Substitutions in a minibinder against a Chryseobacterium Inhibitor I9 domain-containing protein

The target is an Inhibitor I9 domain-containing protein from Chryseobacterium.

Target sequence: MKTYIAVLKKDIDIENLEKELKKKNIKPAAHYTSIGVVKLESEKPVYQKDFEEYFISVEEDKNIKIE

Starting binder sequence: HSNFNGFVVLSLQPKKAKTPQQMKRFMKRVRRKFRKRGIRARIAFTKDNAFYVRFEPLKGMEGLSKKQFVRKIKRVLREL

Computed backbone of the complex, before any changes:
Amino acid sequence: MKTYIAVLKKDIDIENLEKELKKKNIKPAAHYTSIGVVKLESEKPVYQKDFEEYFISVEEDKNIKIE
Amino acid sequence: HSNFNGFVVLSLQPKKAKTPQQMKRFMKRVRRKFRKRGIRARIAFTKDNAFYVRFEPLKGMEGLSKKQFVRKIKRVLREL
Repeated sequence: MKTYIAVLKKDIDIENLEKELKKKNIKPAAHYTSIGVVKLESEKPVYQKDFEEYFISVEEDKNIKIE
Repeated sequence: HSNFNGFVVLSLQPKKAKTPQQMKRFMKRVRRKFRKRGIRARIAFTKDNAFYVRFEPLKGMEGLSKKQFVRKIKRVLREL
């Protein structure tokens, strides 16, 4: 199970996105509307090209600790 | 490189900021430091005391490749 950060395109259909994610067994774990980002959980890699209508980019979530 | 829409999202976790006031000061410092370098930092607070930050280039910083932009972001993060 890995976590991904997807940057949303403008004016996308969130409900339809959720249906497409469910078909691929991807869980939308959180939606950070103020910055246009969705946190995704998936056992398999998540590819931006499978969600071009919805995502500008998809990257694996990395946490950076700051002193 | 391909079409870069001019932003990068990172998850940041401050080691020292524990109280709401400390977190507010940290977020203000992040925004100020990046703005001085021509980068807007838009912040979403998470429930695990961390931040997702969307970094966007300001007028004078546009036109960089994604690699160049990420390198600059990392340089500023080292200065916090």

All structures and changes in binding described here are computed, not measured.

1. The substitution K15I is made in a binder loop, and predicted binding is essentially unchanged. Lys15 forms a salt bridge with target Glu67. Ile15 gives that up but lies against target Lys65, Ile66 and Glu67 and keeps the backbone hydrogen bond to Ile66, while binder Leu77 also reaches Ile66. The added packing may offset the lost charge pair. The starting design remains the reference, meaning the best design so far, on which each trial is built.

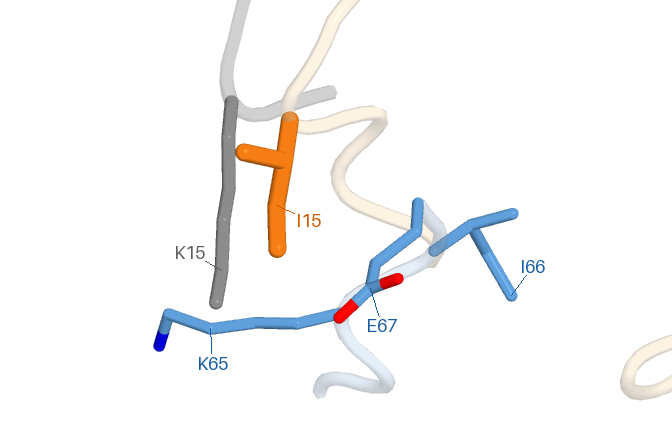
K15I is shown with the old side chain in gray, the new one in orange, and target Lys65, Ile66 and Glu67 in blue. Only one of the repeated predictions is pictured each time, with dashes for its possible hydrogen bonds; some don't hold up in repeat predictions, and the text doesn't count them.

2. In terms of predicted binding, A50E is neither a gain nor a loss. Ala50, on the binder's third strand, only grazes target Asn63, whereas the longer glutamate hydrogen-bonds to it. Binder Lys16 loses contact with target Glu67. The new bond may do little more than replace bonds to water, and Ala50 stays.

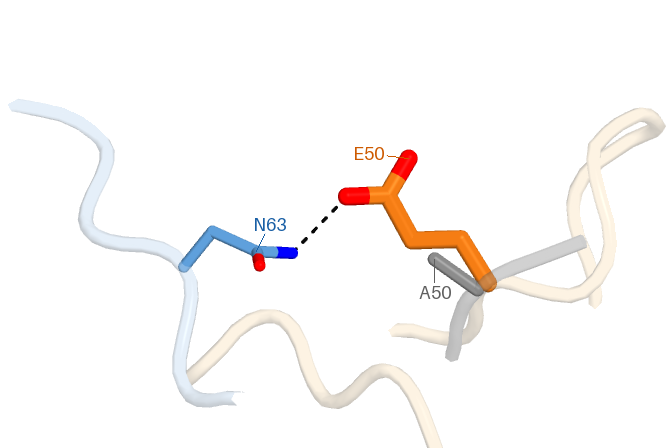
A50E is shown beside target Asn63.

3. The S11R variant is predicted to bind more strongly. Ser11 sits on the binder's first strand, hydrogen-bonding to target Asn63 and pairing backbone to backbone with target Ile64. Arg11 keeps these bonds, rests against Asn63 and extends the backbone pairing to target Lys62. Binder Gln13 also gains a hydrogen bond to Asn63. The fuller strand pairing seems to outweigh the contacts lost between binder Val9 and target Val37 and between binder Lys16 and target Glu67. This variant becomes the reference.

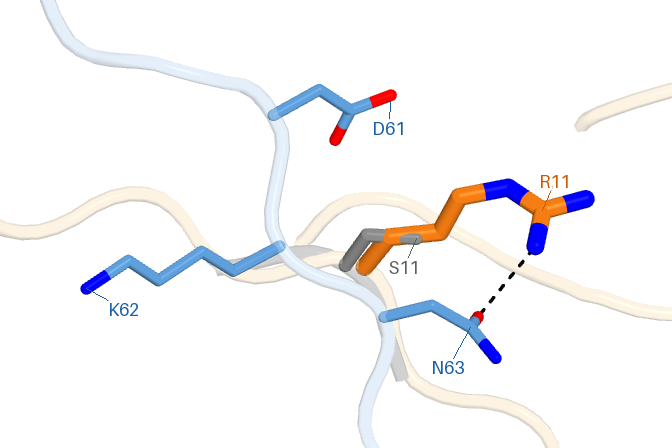
S11R is shown with target Asp61, Lys62 and Asn63.

4. Relative to the reference, Q13F makes the modelled interaction weaker. On the first strand, Phe13 preserves the backbone bonds to target Ile64 and Ile66 and the contact with target Lys65. Its ring touches target Asn63 but cannot replace the glutamine's hydrogen bond. Binder Arg11 also loses its bond to Asn63 and sits near the like-charged target Lys39. Poorer polar contact around Asn63 is a plausible cause, and Gln13 is kept.

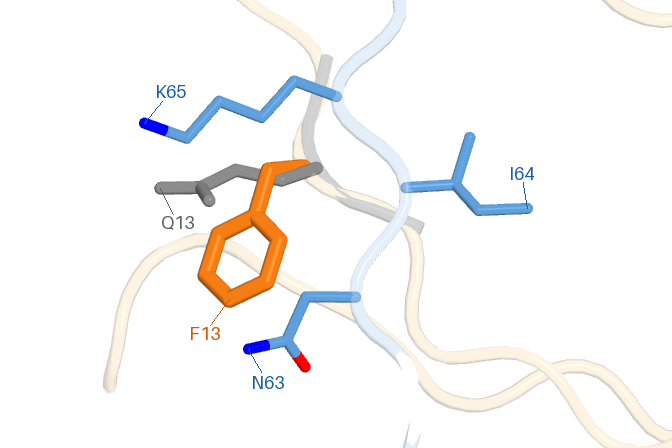
Q13F is shown with target Asn63, Ile64 and Lys65.

5. L12F, in the binder's first strand, leaves predicted binding about where it was. Leucine and phenylalanine both lie against target Ile64 and Ile66, so this hydrophobic patch appears to accept either. Elsewhere, binder Phe51 reaches Ile66, binder Gln13 loses its bond to target Asn63, and binder Arg11 approaches target Lys39. The reference keeps Leu12.

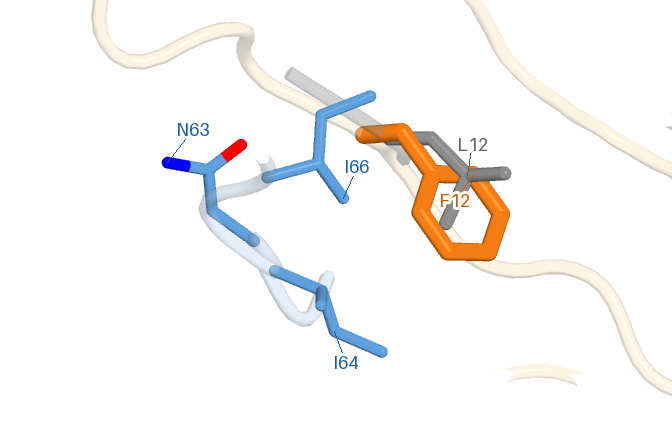
L12F is shown with target Asn63, Ile64 and Ile66.

6. The binder receives Q13W, and the computed outcome is a large decline in binding. Trp13 holds the backbone pairing and the contact with target Lys65, but both it and binder Arg11 lack the reference's hydrogen bonds to target Asn63. This resembles Q13F and suggests that a slim polar side chain suits the site better than a ring. The contacts do not explain why tryptophan costs so much more. Gln13 stays.

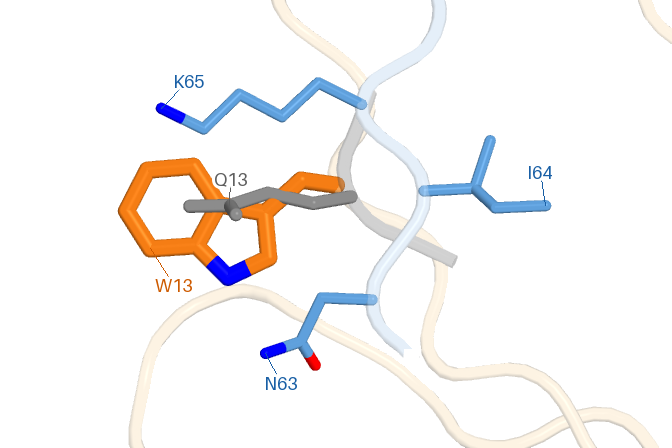
Q13W is shown with target Asn63, Ile64 and Lys65.

7. For predicted binding, L12W is a step backward from the reference. Trp12 still touches target Ile64 and Ile66, but its binder neighbours Arg11 and Gln13 lose their hydrogen bonds to target Asn63, and Arg11 no longer rests against that residue. Since phenylalanine is tolerated, the bulkier indole may exceed what fits without disturbing the strand. Leu12 is retained.

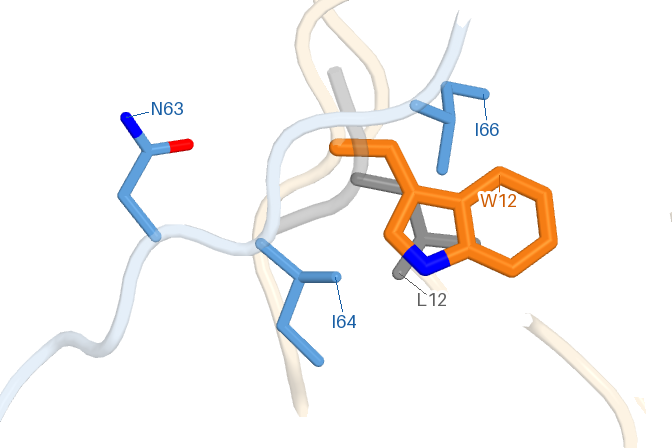
L12W is shown with target Asn63, Ile64 and Ile66.

8. The Y52D variant is expected to bind far less strongly. Tyr52, on the binder's third strand, lies against target Ile5, Tyr32 and Asp61 and hydrogen-bonds to Asp61. The variant cannot be placed reliably on the target, so its contacts are unknown. A reasonable inference is that aspartate removes a broad packing surface while bringing negative charge toward Asp61. The substitution is dropped.

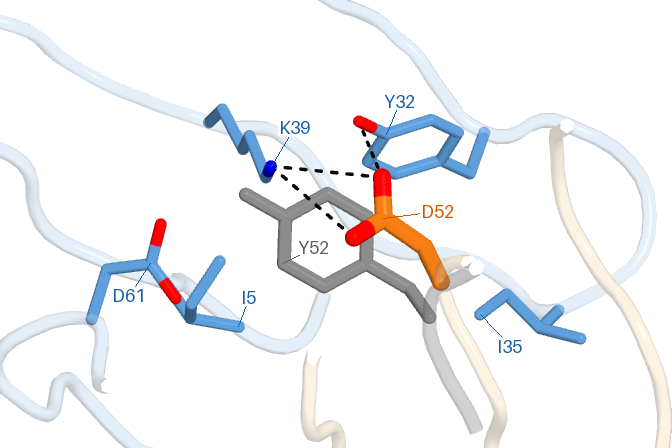
Y52D is shown with target Ile5, Tyr32, Ile35, Lys39 and Asp61.

9. Compared with the reference, R11D weakens the predicted interaction. Asp11 keeps the bonds to target Asn63 and Ile64, but loses the backbone bond to target Lys62 and sits close to the negatively charged target Asp61. Binder Gln13 also loses its bond to Asn63. Repulsion and shorter strand pairing probably both contribute, even though binder Val9 regains target Val37. Arg11 stays.

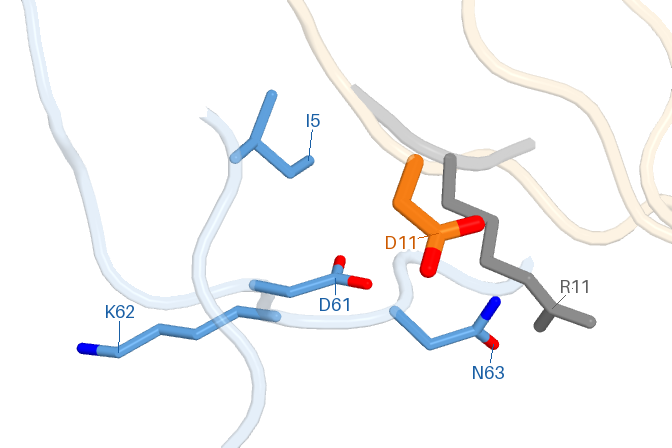
R11D is shown with target Ile5, Asp61, Lys62 and Asn63.

10. Y52V in the binder weakens computed binding. Val52 touches target Tyr32 and Ile35 but lacks the tyrosine's contact with target Ile5 and its hydrogen bond to target Asp61. Binder Arg11 forms a salt bridge with Asp61 and gives up its bond to target Asn63. Retaining some hydrophobic contact may be why valine costs less than aspartate. The reference keeps Tyr52.

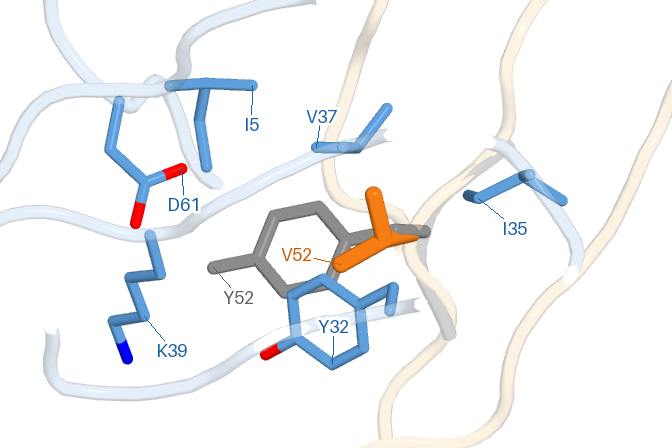
Y52V is shown with target Ile5, Tyr32, Ile35, Val37, Lys39 and Asp61.

11. With the substitution R11H, the predicted outcome is a decline in binding. His11 hydrogen-bonds to target Asp61 and stays paired with target Ile64, but lacks the arginine's hydrogen bond to target Asn63 and backbone bond to target Lys62. Serine, aspartate and histidine all miss that Lys62 bond and all fare worse than arginine, which suggests it is part of the advantage. Arg11 is kept.

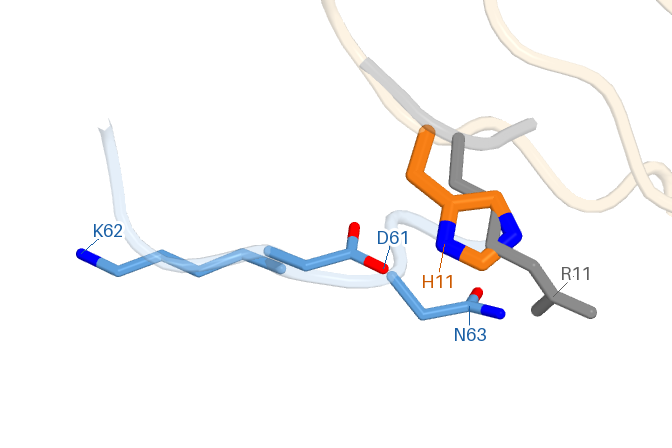
R11H is shown with target Asp61, Lys62 and Asn63.

12. In terms of modelled binding, R42Y is a loss relative to the reference. Arg42, on the binder's second strand, lies along target Ile35 and hydrogen-bonds to the backbone of target Ser34. Tyr42 keeps only the Ile35 contact. Added contacts from binder Val9 to target Val37 and binder Leu80 to target Ile66 apparently do not make up for the missing bond, and Arg42 stays.

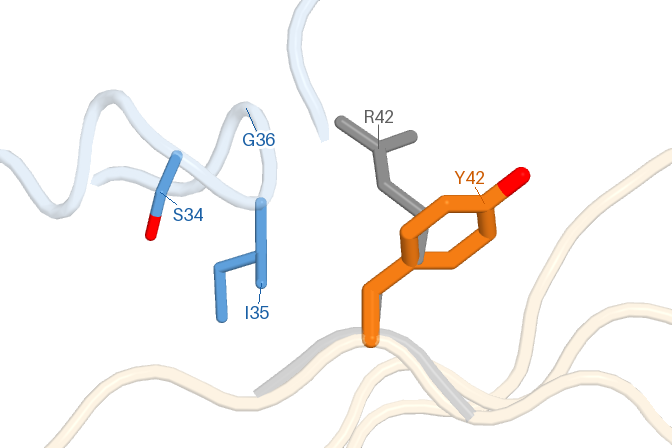
R42Y is shown with target Ser34, Ile35 and Gly36.

13. The R42I variant is predicted to bind less strongly. Ile42 also touches target Ile35, but its side chain has no donor for the backbone of target Ser34. An aromatic and an aliphatic replacement thus give the same result, suggesting that this target loop rewards arginine's reach and hydrogen bonding beyond packing alone. The reference is unchanged.

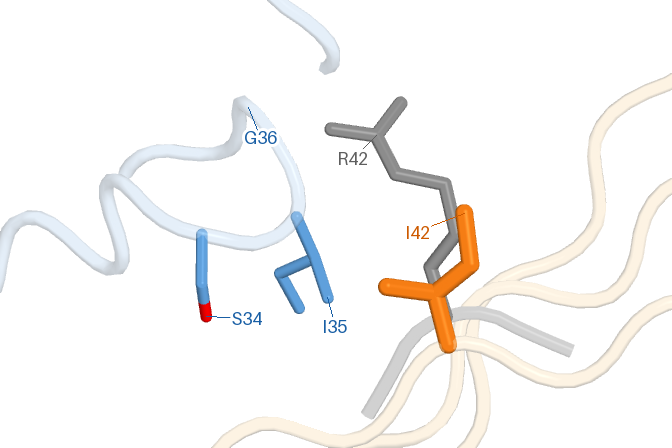
R42I is shown with target Ser34, Ile35 and Gly36.

14. Relative to the reference, T46D makes the computed interaction stronger. Thr46, on the binder's second strand, simply rests against target Tyr32. Asp46 keeps that contact, hydrogen-bonds to Tyr32 and forms a salt bridge with target Lys39. Binder Tyr52 now touches and hydrogen-bonds to Lys39 too, so the carboxylate may help organize a polar network around the lysine. The gain comes despite binder Arg11 lying near Lys39 and binder Leu12 losing target Ile64. T46D joins S11R in the reference.

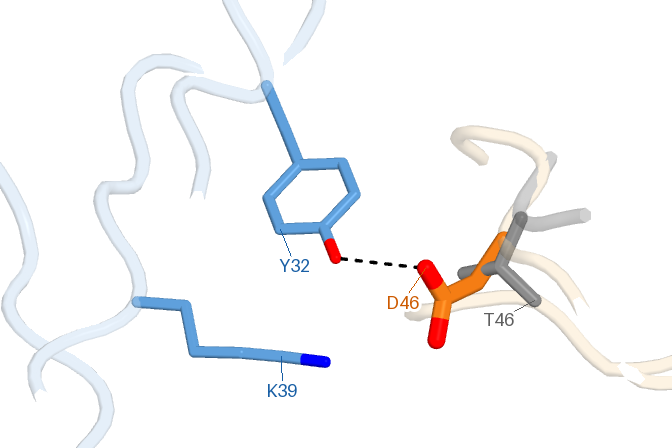
T46D is shown with target Tyr32 and Lys39.

15. F7I, in the loop before the binder's first strand, strengthens predicted binding. In the reference, Phe7 touches target Ile56. Ile7 settles against target Val7 instead, and binder Asn5 takes up the contact with Ile56. The smaller, branched side chain may let the loop cover this hydrophobic surface more snugly. F7I is carried into the reference.

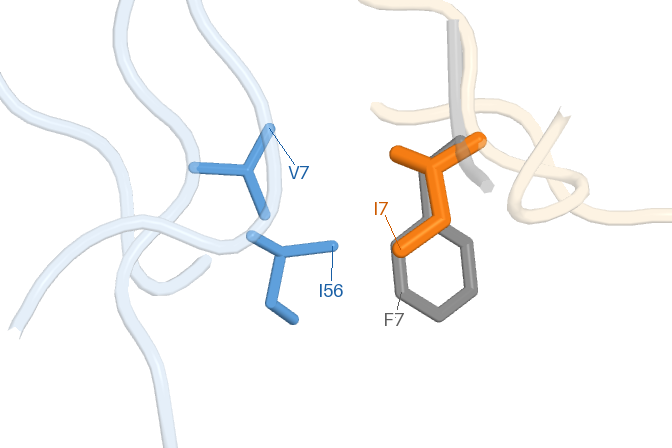
F7I is shown with target Val7 and Ile56.

16. Y52V is made on the reference that now includes Asp46 and Ile7, and predicted binding declines. Val52 again touches only target Tyr32 and Ile35, giving up the contact with target Ile5 and the hydrogen bonds to target Lys39 and Asp61. Binder Leu12 regains target Ile64. A loss in both backgrounds suggests that tyrosine's reach and hydroxyl matter with or without Asp46, and Tyr52 stays.

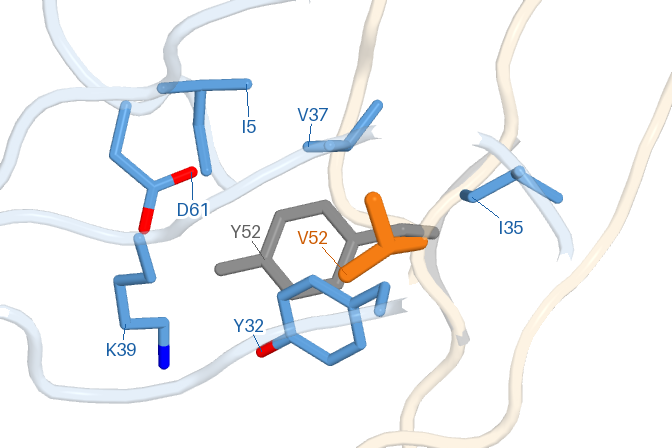
Y52V is shown with target Ile5, Tyr32, Ile35, Val37, Lys39 and Asp61.

17. For computed binding, F26H is about level with the reference. Phe26, on the binder's first helix, touches target Ile66. His26 does the same, and binder Phe51 also reaches Ile66. A smaller, more polar ring appears adequate here, but the reference keeps Phe26.

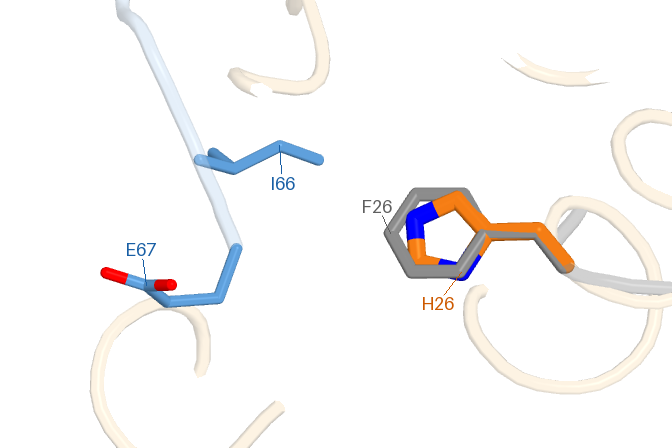
F26H is shown with target Ile66 and Glu67.

18. The K74R variant is expected to bind about as strongly as the reference. On the binder's second helix, lysine and arginine alike only brush target Ile64. Exchanging one positive side chain for another at the rim of the interface probably changes little, and Lys74 stays.

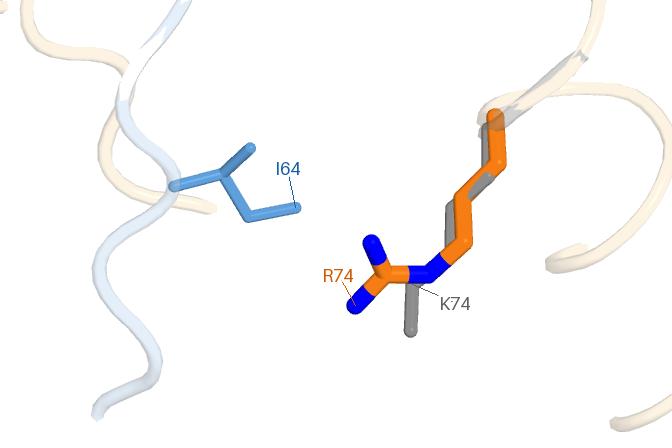
K74R is shown beside target Ile64.

The best design overall carries F7I, S11R and T46D. It is predicted to bind far better than the starting design, and its interface is modelled with confidence.

Final binder sequence: HSNFNGIVVLRLQPKKAKTPQQMKRFMKRVRRKFRKRGIRARIAFDKDNAFYVRFEPLKGMEGLSKKQFVRKIKRVLREL

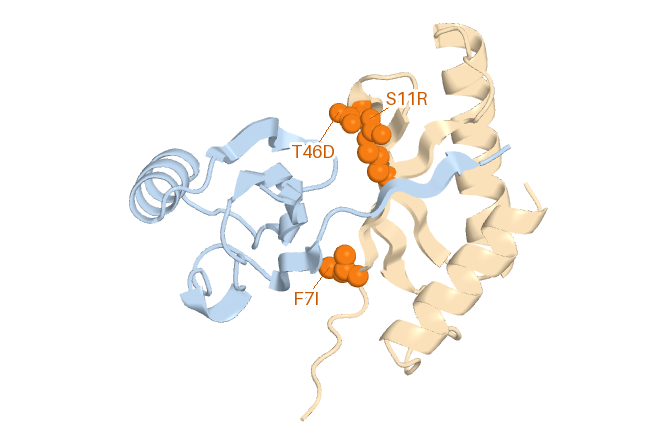
The final complex is shown with the target in pale blue, the binder in pale orange, and the side chains that differ from the start as orange spheres.

The predictions favor a binder that pairs its backbone with target Lys62, Ile64 and Ile66 through positions 11, 13 and 15. Arginine at 11 and glutamine at 13 do best among the residues tried, both hydrogen-bonding to target Asn63, with leucine or phenylalanine between them facing Ile66. On the binder's other strands, they favor Tyr52 spanning target Ile5, Tyr32, Lys39 and Asp61, Asp46 engaging target Tyr32 and Lys39, and Arg42 reaching the backbone of target Ser34. At binder position 7, isoleucine against target Val7 is preferred to phenylalanine.

Binder positions 15, 26, 50 and 74 each tolerate the substitution tried, with no predicted gain. The choices to avoid in the binder, according to the predictions, are phenylalanine and especially tryptophan at 13, tryptophan at 12, aspartate or histidine at 11, tyrosine or isoleucine at 42, and valine and especially aspartate at 52.